Student: One phenylalanine on the target's last helix touches both ends of my 76-residue minibinder. The target is an OmpR/PhoB-type domain-containing protein from Erwiniaceae.

Target sequence: MTKVHITTNIEYDTQSRTFTCRHHDNLTLTHTQSRCFEALLHTELWQPLHKDELITILWGKCNNHFNYEPALIQKIYLLRKSLSSIGLNDIIVTIPRFGYKINEKHAREIRFNKEDTPRKGFISEIFDKISVLLRA

Starting binder: DPVVEEAMRFARRLLRRRIEARVRRAERMGNPQAVAFYKSQLTPGGMRELVRLLRERVEDIVDEERRRFGLPPGPQ

Here is the predicted structure of the unmutated complex.
């Protein structure tokens, strides 16, 4: 899966880390920004992800004596700032004292594309889409 | 709608498996706050809320696939 439909006017390419925008210049995320954003995108039903899980994803260390929370806060701030340039200023929600999630209003529009498979039946297509929804 | 109910039986099983996997991951990471959060989703009240959200998305999926296959709308 290389392209994610964010809204009617915005697609995100995970390989290039680039948002292609109909009404804005394209936005390319840094490696750290893309890892953070994609970690949030890949939670089932866009459930919140705990800050220590994000720290582990970004820096590989969750039980280290070094406090990565200020660094995470800064990365989220910069990610929000970048996303605001293409009109996605509210797509990341802070859950106080826990972590972050994708805003539910945006989550209903987000679609992960699978490669087209030739001709599946009605029930099979439904089950495949449910599996994608739940990251199975 | 029998299609939705069949899809929901599958979706509920898969949802529970996914949440249980998150609990196990949080346990392996030594993250008790995350463990407590994901375990609370496995309670009857937590599952009821998640199942409500899941049903909305499953209904959207079934409706979309009916349109793509040229089938009449579901009975509801």
């Amino acid at each position: 899966m290389t392209k994610v439909h964010i809204t009617t006017n915005i697609e995100y390419d995970t390989q290039s880390r680039t948002f292609t925008c109909r009404h804005h210049d394209n936005l390319t995320l840094t490696h750290t920004q893309s890892r953070c954003f994609e970690a949030l995108l890949h939670t089932e039903l866009w459930q919140p992800l705990h800050k220590d899980e994000l720290i582990t994803i970004l820096w590989g260390k969750c039980n280290n004596h070094f406090n990565y929370e200020p660094a995470l806060i800064q990365k989220i701030y910069l990610l929000r700032k970048s996303l605001s340039s293409i009109g996605l200023n509210d797509i990341i929600v802070t859950i106080p004292r826990f972590g972050y999630k994708i805003n539910e209003k945006h989550a209903r529009e987000i679609r992960f594309n699978k490669e087209d498979t030739p001709r599946k039946g009605f029930i099979s297509e439904i089950f495949d889409k449910i599996s994608v929804l739940l990251r199975a | 709608d029998p299609v939705v109910e069949e899809a929901m039986r599958f979706a509920r099983r898969l949802l529970r498996r996914r949440i249980e996997a998150r609990v196990r991951r949080a346990e392996r990471m030594g993250n008790p706050q995350a463990v407590a959060f994901y375990k609370s989703q496995l309670t009857p009240g937590g599952m009821r809320e998640l199942v409500r959200l899941l049903r909305e998305r499953v209904e959207d999926i079934v409706d979309e696939e009916r349109r793509r296959f040229g089938l009449p709308p579901g009975p509801q």

Tutor: That is the target's F122. All structures and binding outcomes here are predicted, and none is measured.

Student: Binder A7, in helix 1, only grazes target I126, F127 and I130. Would ordering A7V give me a better binder?

Tutor: Yes, a better one is predicted, and it becomes the parent sequence for further changes. Valine rests against all three, probably filling hydrophobic space that alanine leaves empty.

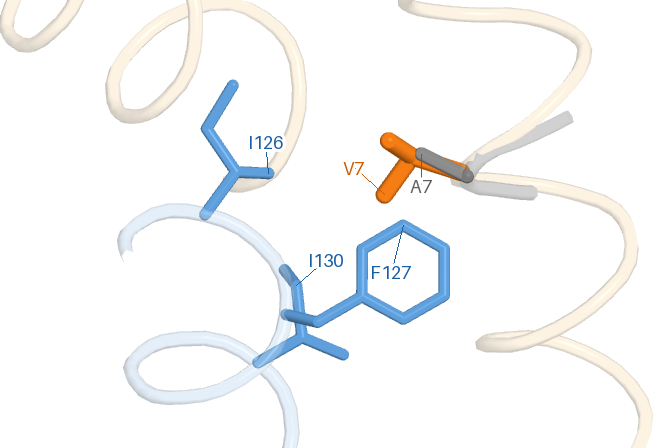
A7V, with the old side chain gray, the new one orange, and target I126, F127 and I130 blue. These views use one predicted model apiece and draw its polar contacts as dashes; the text counts only contacts that most of the models share.

Student: Binder L14 touches target L134 and A136, while binder Y38 hydrogen-bonds to target E53 and the P48 backbone. Is L14F with Y38R likely to gain or lose affinity?

Tutor: A gain is expected, so both carry forward. F14 keeps only the L134 contact, and R38 forms a salt bridge with E53. Pairing opposite charges may help, but this mutant alone cannot separate the two changes.

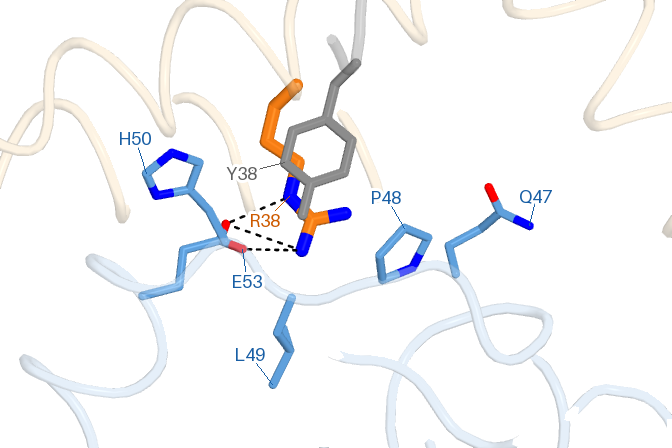
Y38R beside target P48, H50 and E53.

Student: Binder I19, in helix 1, has no consistent target contact. Does I19D disrupt association?

Tutor: Yes, severely, in the prediction. No reliable bound arrangement emerges, so contacts cannot explain it. Aspartate is charged and a poor helix former, and may unsettle the binder's own fold.

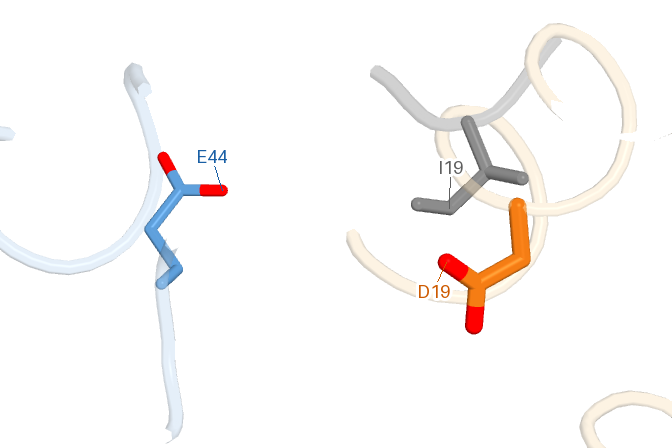
I19D with target E44.

Student: Binder V3 lies against target F122. Does V3W raise, lower or preserve binding?

Tutor: It lowers predicted binding, so valine stays. Tryptophan keeps F122 and also reaches target I123, which leaves the loss unexplained. Touching more of the target need not mean fitting it better.

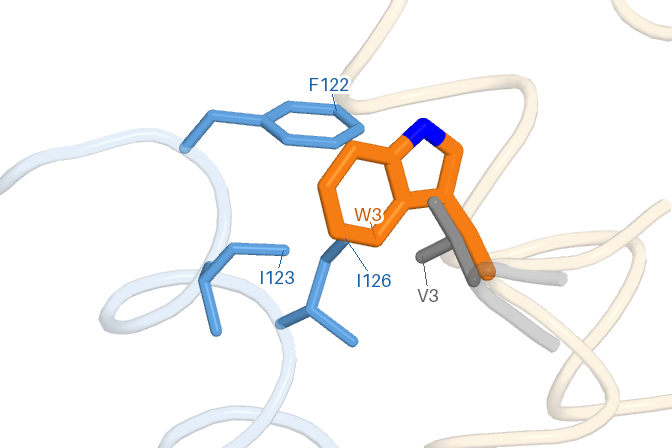
V3W near target F122, I123 and I126.

Student: Binder L53, in helix 3, just brushes target L45 and Q47. Would L53I give me a better binder?

Tutor: No, an equivalent one is predicted, and the parent sequence stays. Isoleucine settles against L45, but exchanging similar hydrophobic side chains at this marginal contact seems to matter little.

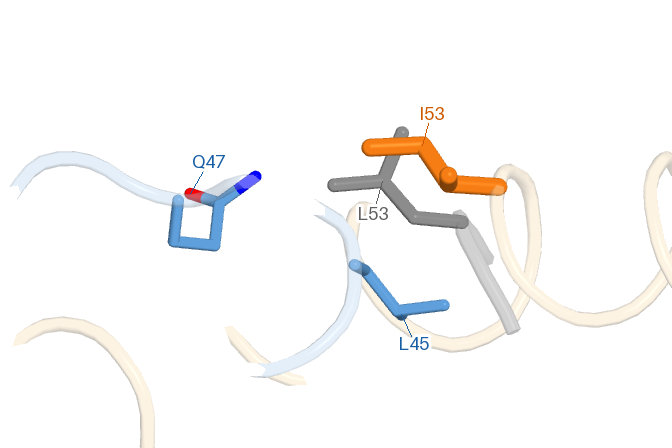
L53I beside target L45 and Q47.

Student: Binder R18 forms a salt bridge with target E44, touches R135 and hydrogen-bonds to the L134 backbone. Should R18Y gain or lose affinity?

Tutor: It is expected to lose a great deal. Tyrosine lies against target L45 and L134, while binder L15 loses both. Giving up the salt bridge and backbone bond probably costs more than the ring returns.

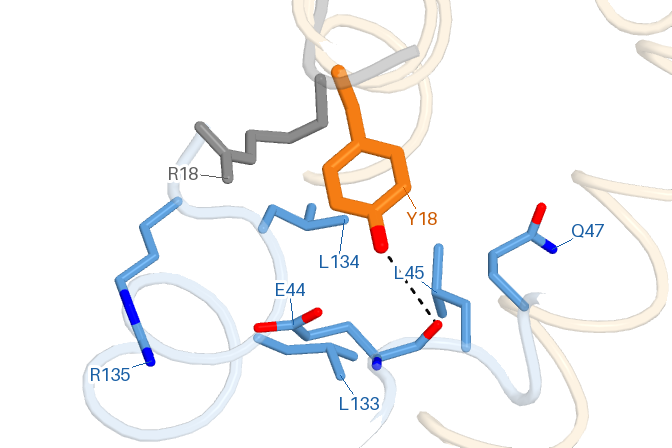
R18Y, with the old binder laid onto the new pose, near target E44, L45, L134 and R135.

Student: Binder F14 rests on target L134. Does changing it back, F14L, disrupt association?

Tutor: No, modelled association is promoted, and this becomes the parent sequence. Leucine keeps L134, binder F10 regains target I130, and binder L15 reaches target E44. The smaller side chain may let helix 1 sit better. With leucine restored, the earlier gain can be assigned to Y38R.

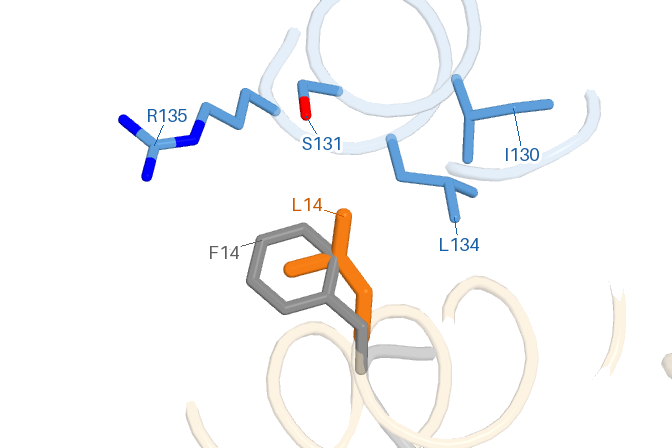
F14L near target I130, S131, L134 and R135.

Student: Binder G30 sits in a loop without a lasting target contact. Does G30Y raise, lower or preserve binding?

Tutor: It lowers computed binding. Tyrosine finds no steady partner either. Glycine allows backbone angles that other residues resist, so the loop may need it to turn.

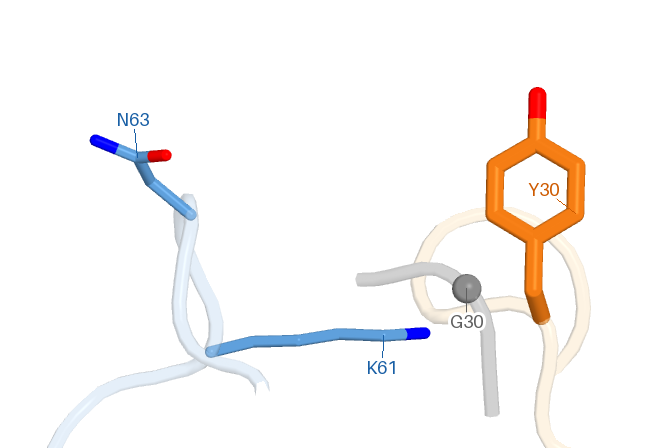
G30Y with target K61 and N63.

Student: Binder R18 now touches target E44 and R135 and still bonds to the L134 backbone. Would ordering R18D improve my binder?

Tutor: No, a far worse binder is predicted. Aspartate puts a negative charge near E44, which probably repels it, and the backbone bond disappears. Tyrosine loses that bond too, suggesting that arginine's reach and hydrogen-bond donors matter along with its charge.

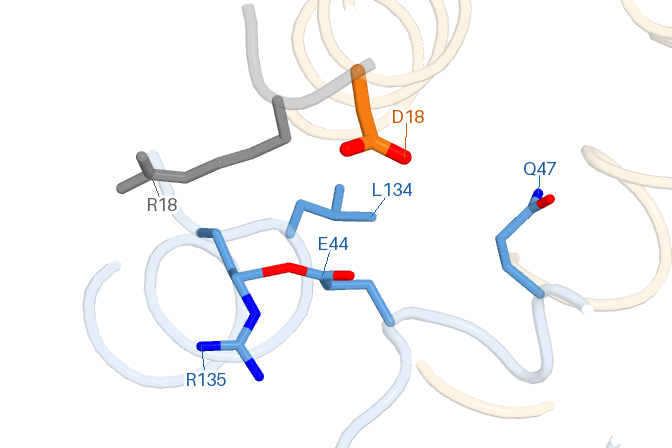
R18D near target E44, L134 and R135.

Student: Binder L50, in helix 3, leans on target Q47. Is L50N likely to gain or lose affinity?

Tutor: A large loss is predicted. Asparagine only skims target L45 and Q47. A polar amide probably replaces leucine's packing poorly, and it may also weaken the helix.

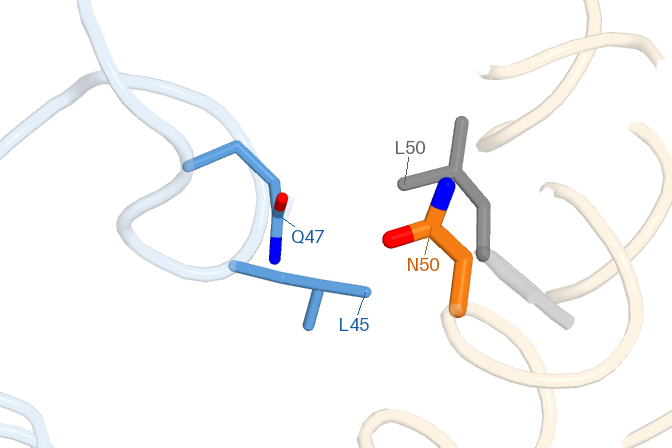
L50N beside target L45 and Q47.

Student: Binder V7 contacts target I126, F127 and I130. Does V7M disrupt association?

Tutor: Yes, predicted association weakens. Methionine touches the same residues, while binder E64 loses its salt bridge with target R111. Since valine outperforms both alanine and methionine, the space seems to suit a compact side chain of intermediate size.

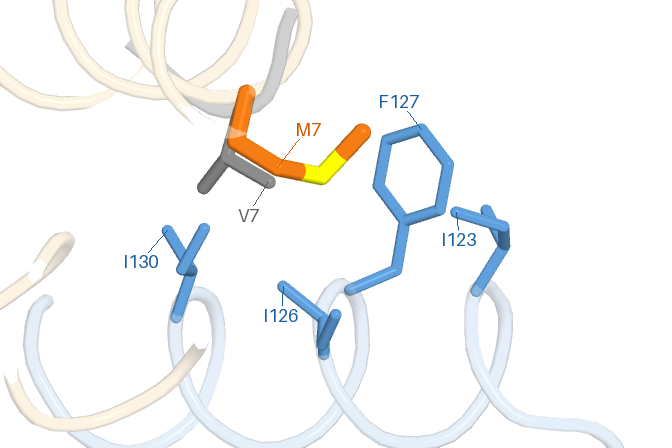
V7M among target I123, I126, F127 and I130.

Student: Binder L15 touches target E44, L45 and L134. Binder N31, in a loop, touches target D52 and hydrogen-bonds to T56. What does L15Y with N31V do to binding?

Tutor: It lowers predicted binding sharply. Y15 keeps the same partners, while V31 meets target H50, D52 and E53 without the T56 bond. Binder R18 also loses its backbone bond. Crowding by tyrosine or a nonpolar valine among acidic residues could be responsible, but neither change is isolated.

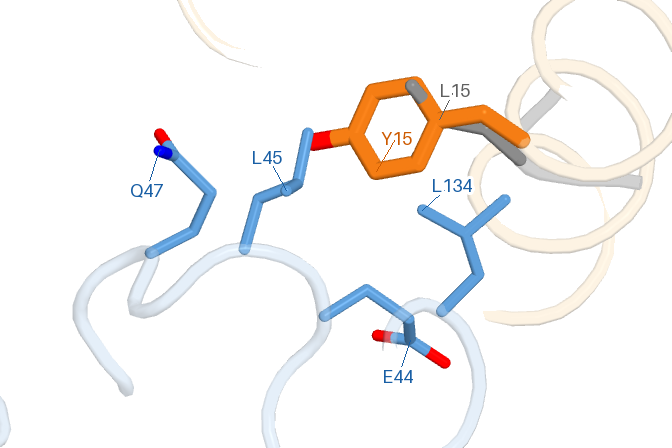
L15Y near target E44, L45 and L134.

Student: Binder E65 touches target F122 and I126 and pairs with K129, close to the like-charged E125. Would E65L give me a better binder?

Tutor: No, a worse one is expected. Leucine contacts all four but cannot form the salt bridge. The attraction to K129 apparently outweighs any repulsion from E125.

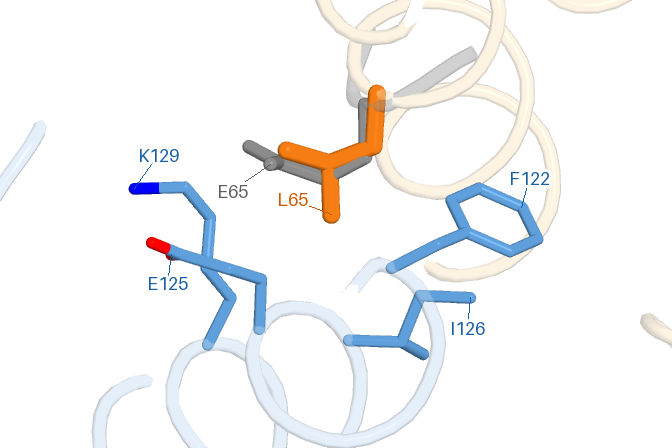
E65L among target F122, E125, I126 and K129.

Student: Binder F37, in helix 2, sits against target P48 and F98, and binder E64 pairs with target R111. Should F37L with E64Y gain or lose affinity?

Tutor: It is predicted to lose heavily. L37 keeps both partners, while Y64 trades the salt bridge for contact with target E115 and K129. The missing ring at 37, the missing charge at 64, or both could account for it.

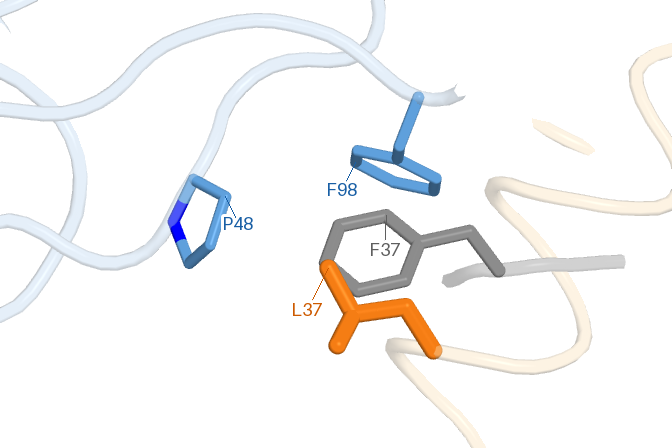
F37L beside target P48 and F98.

Student: Does F37I alone, at that same contact with target P48 and F98, disrupt association?

Tutor: Yes, modelled association is badly disrupted. Isoleucine touches target H50 and F98 but leaves P48, and binder R38 loses its bond to the P48 backbone. A flat aromatic ring probably fits against proline and phenylalanine better than an aliphatic chain, which is also consistent with the F37L double mutant.

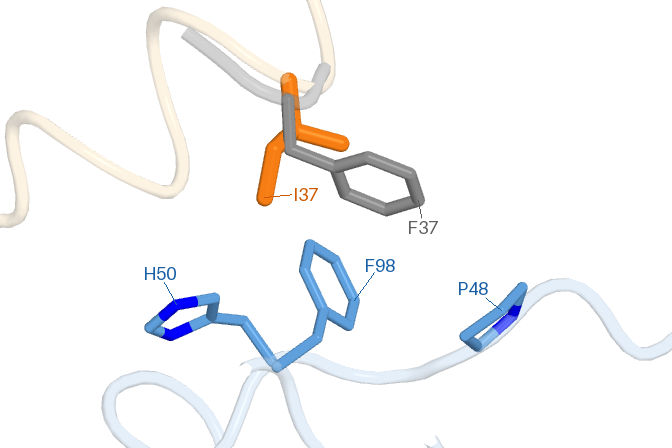
F37I near target P48, H50 and F98.

Student: Binder F69, late in helix 3, touches target R119, G121, F122 and E125. Does F69W raise, lower or preserve binding?

Tutor: It preserves predicted binding, and the parent sequence is retained. Tryptophan keeps all but E125, so this end of the interface seems to accept either ring.

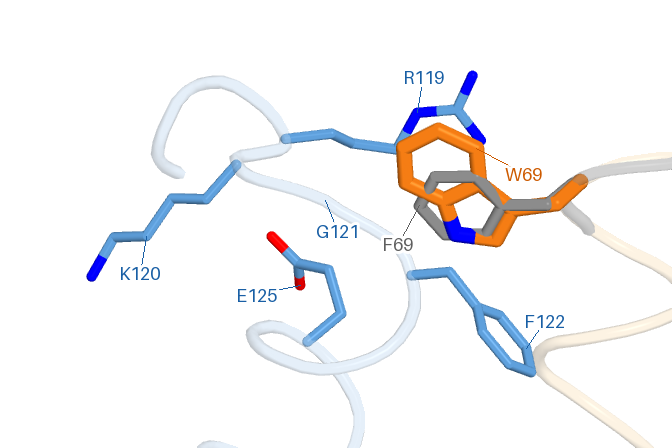
F69W near target R119, G121, F122 and E125.

Student: Binder M29, at the end of helix 1, touches target T56. Would ordering M29Y give me a better binder?

Tutor: No, the prediction is an equivalent binder, so methionine stays. Tyrosine also rests on T56, apparently doing much the same job.

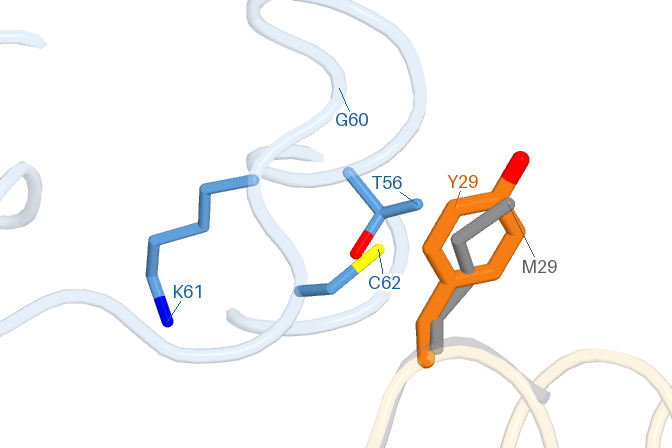
M29Y with target T56, G60, K61 and C62.

Student: Which design comes out best overall?

Tutor: The one carrying A7V and Y38R, with position 14 back to leucine. It is predicted to bind far better than the starting design, and its interface is modelled with confidence.

Final binder: DPVVEEVMRFARRLLRRRIEARVRRAERMGNPQAVAFRKSQLTPGGMRELVRLLRERVEDIVDEERRRFGLPPGPQ

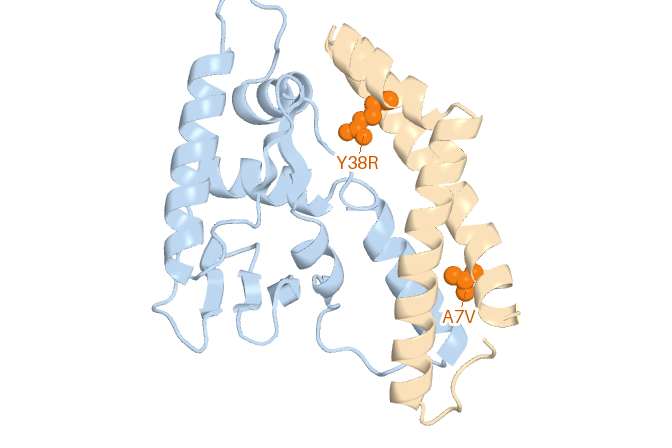
The final complex, with the target pale blue, the binder pale orange, and the A7V and Y38R side chains as orange spheres.

Student: So what does this target want from a binder?

Tutor: The predictions favor hydrophobic side chains of fitting size along the target's last helix, from F122 to L134. Binder V3, V7, F10, L14 and L15 supply them, with valine preferred at 7 and no benefit from the larger replacements at 3, 7 or 14. They also favor phenylalanine at 37 against target P48 and F98, and leucine at 50 against target Q47.

Around that packing, they favor complementary charges: binder R18 by target E44 and the L134 backbone, binder R38 by target E53, and binder E65 by target K129. Binder positions 29, 53 and 69 tolerate the changes discussed without gaining from them.

The things to avoid, by these predictions, are an acid facing target E44, trading those charge pairs for hydrophobic contact, and asparagine in place of binder L50. They also favor keeping binder I19 and G30, which have no steady target contact but may hold the binder in shape.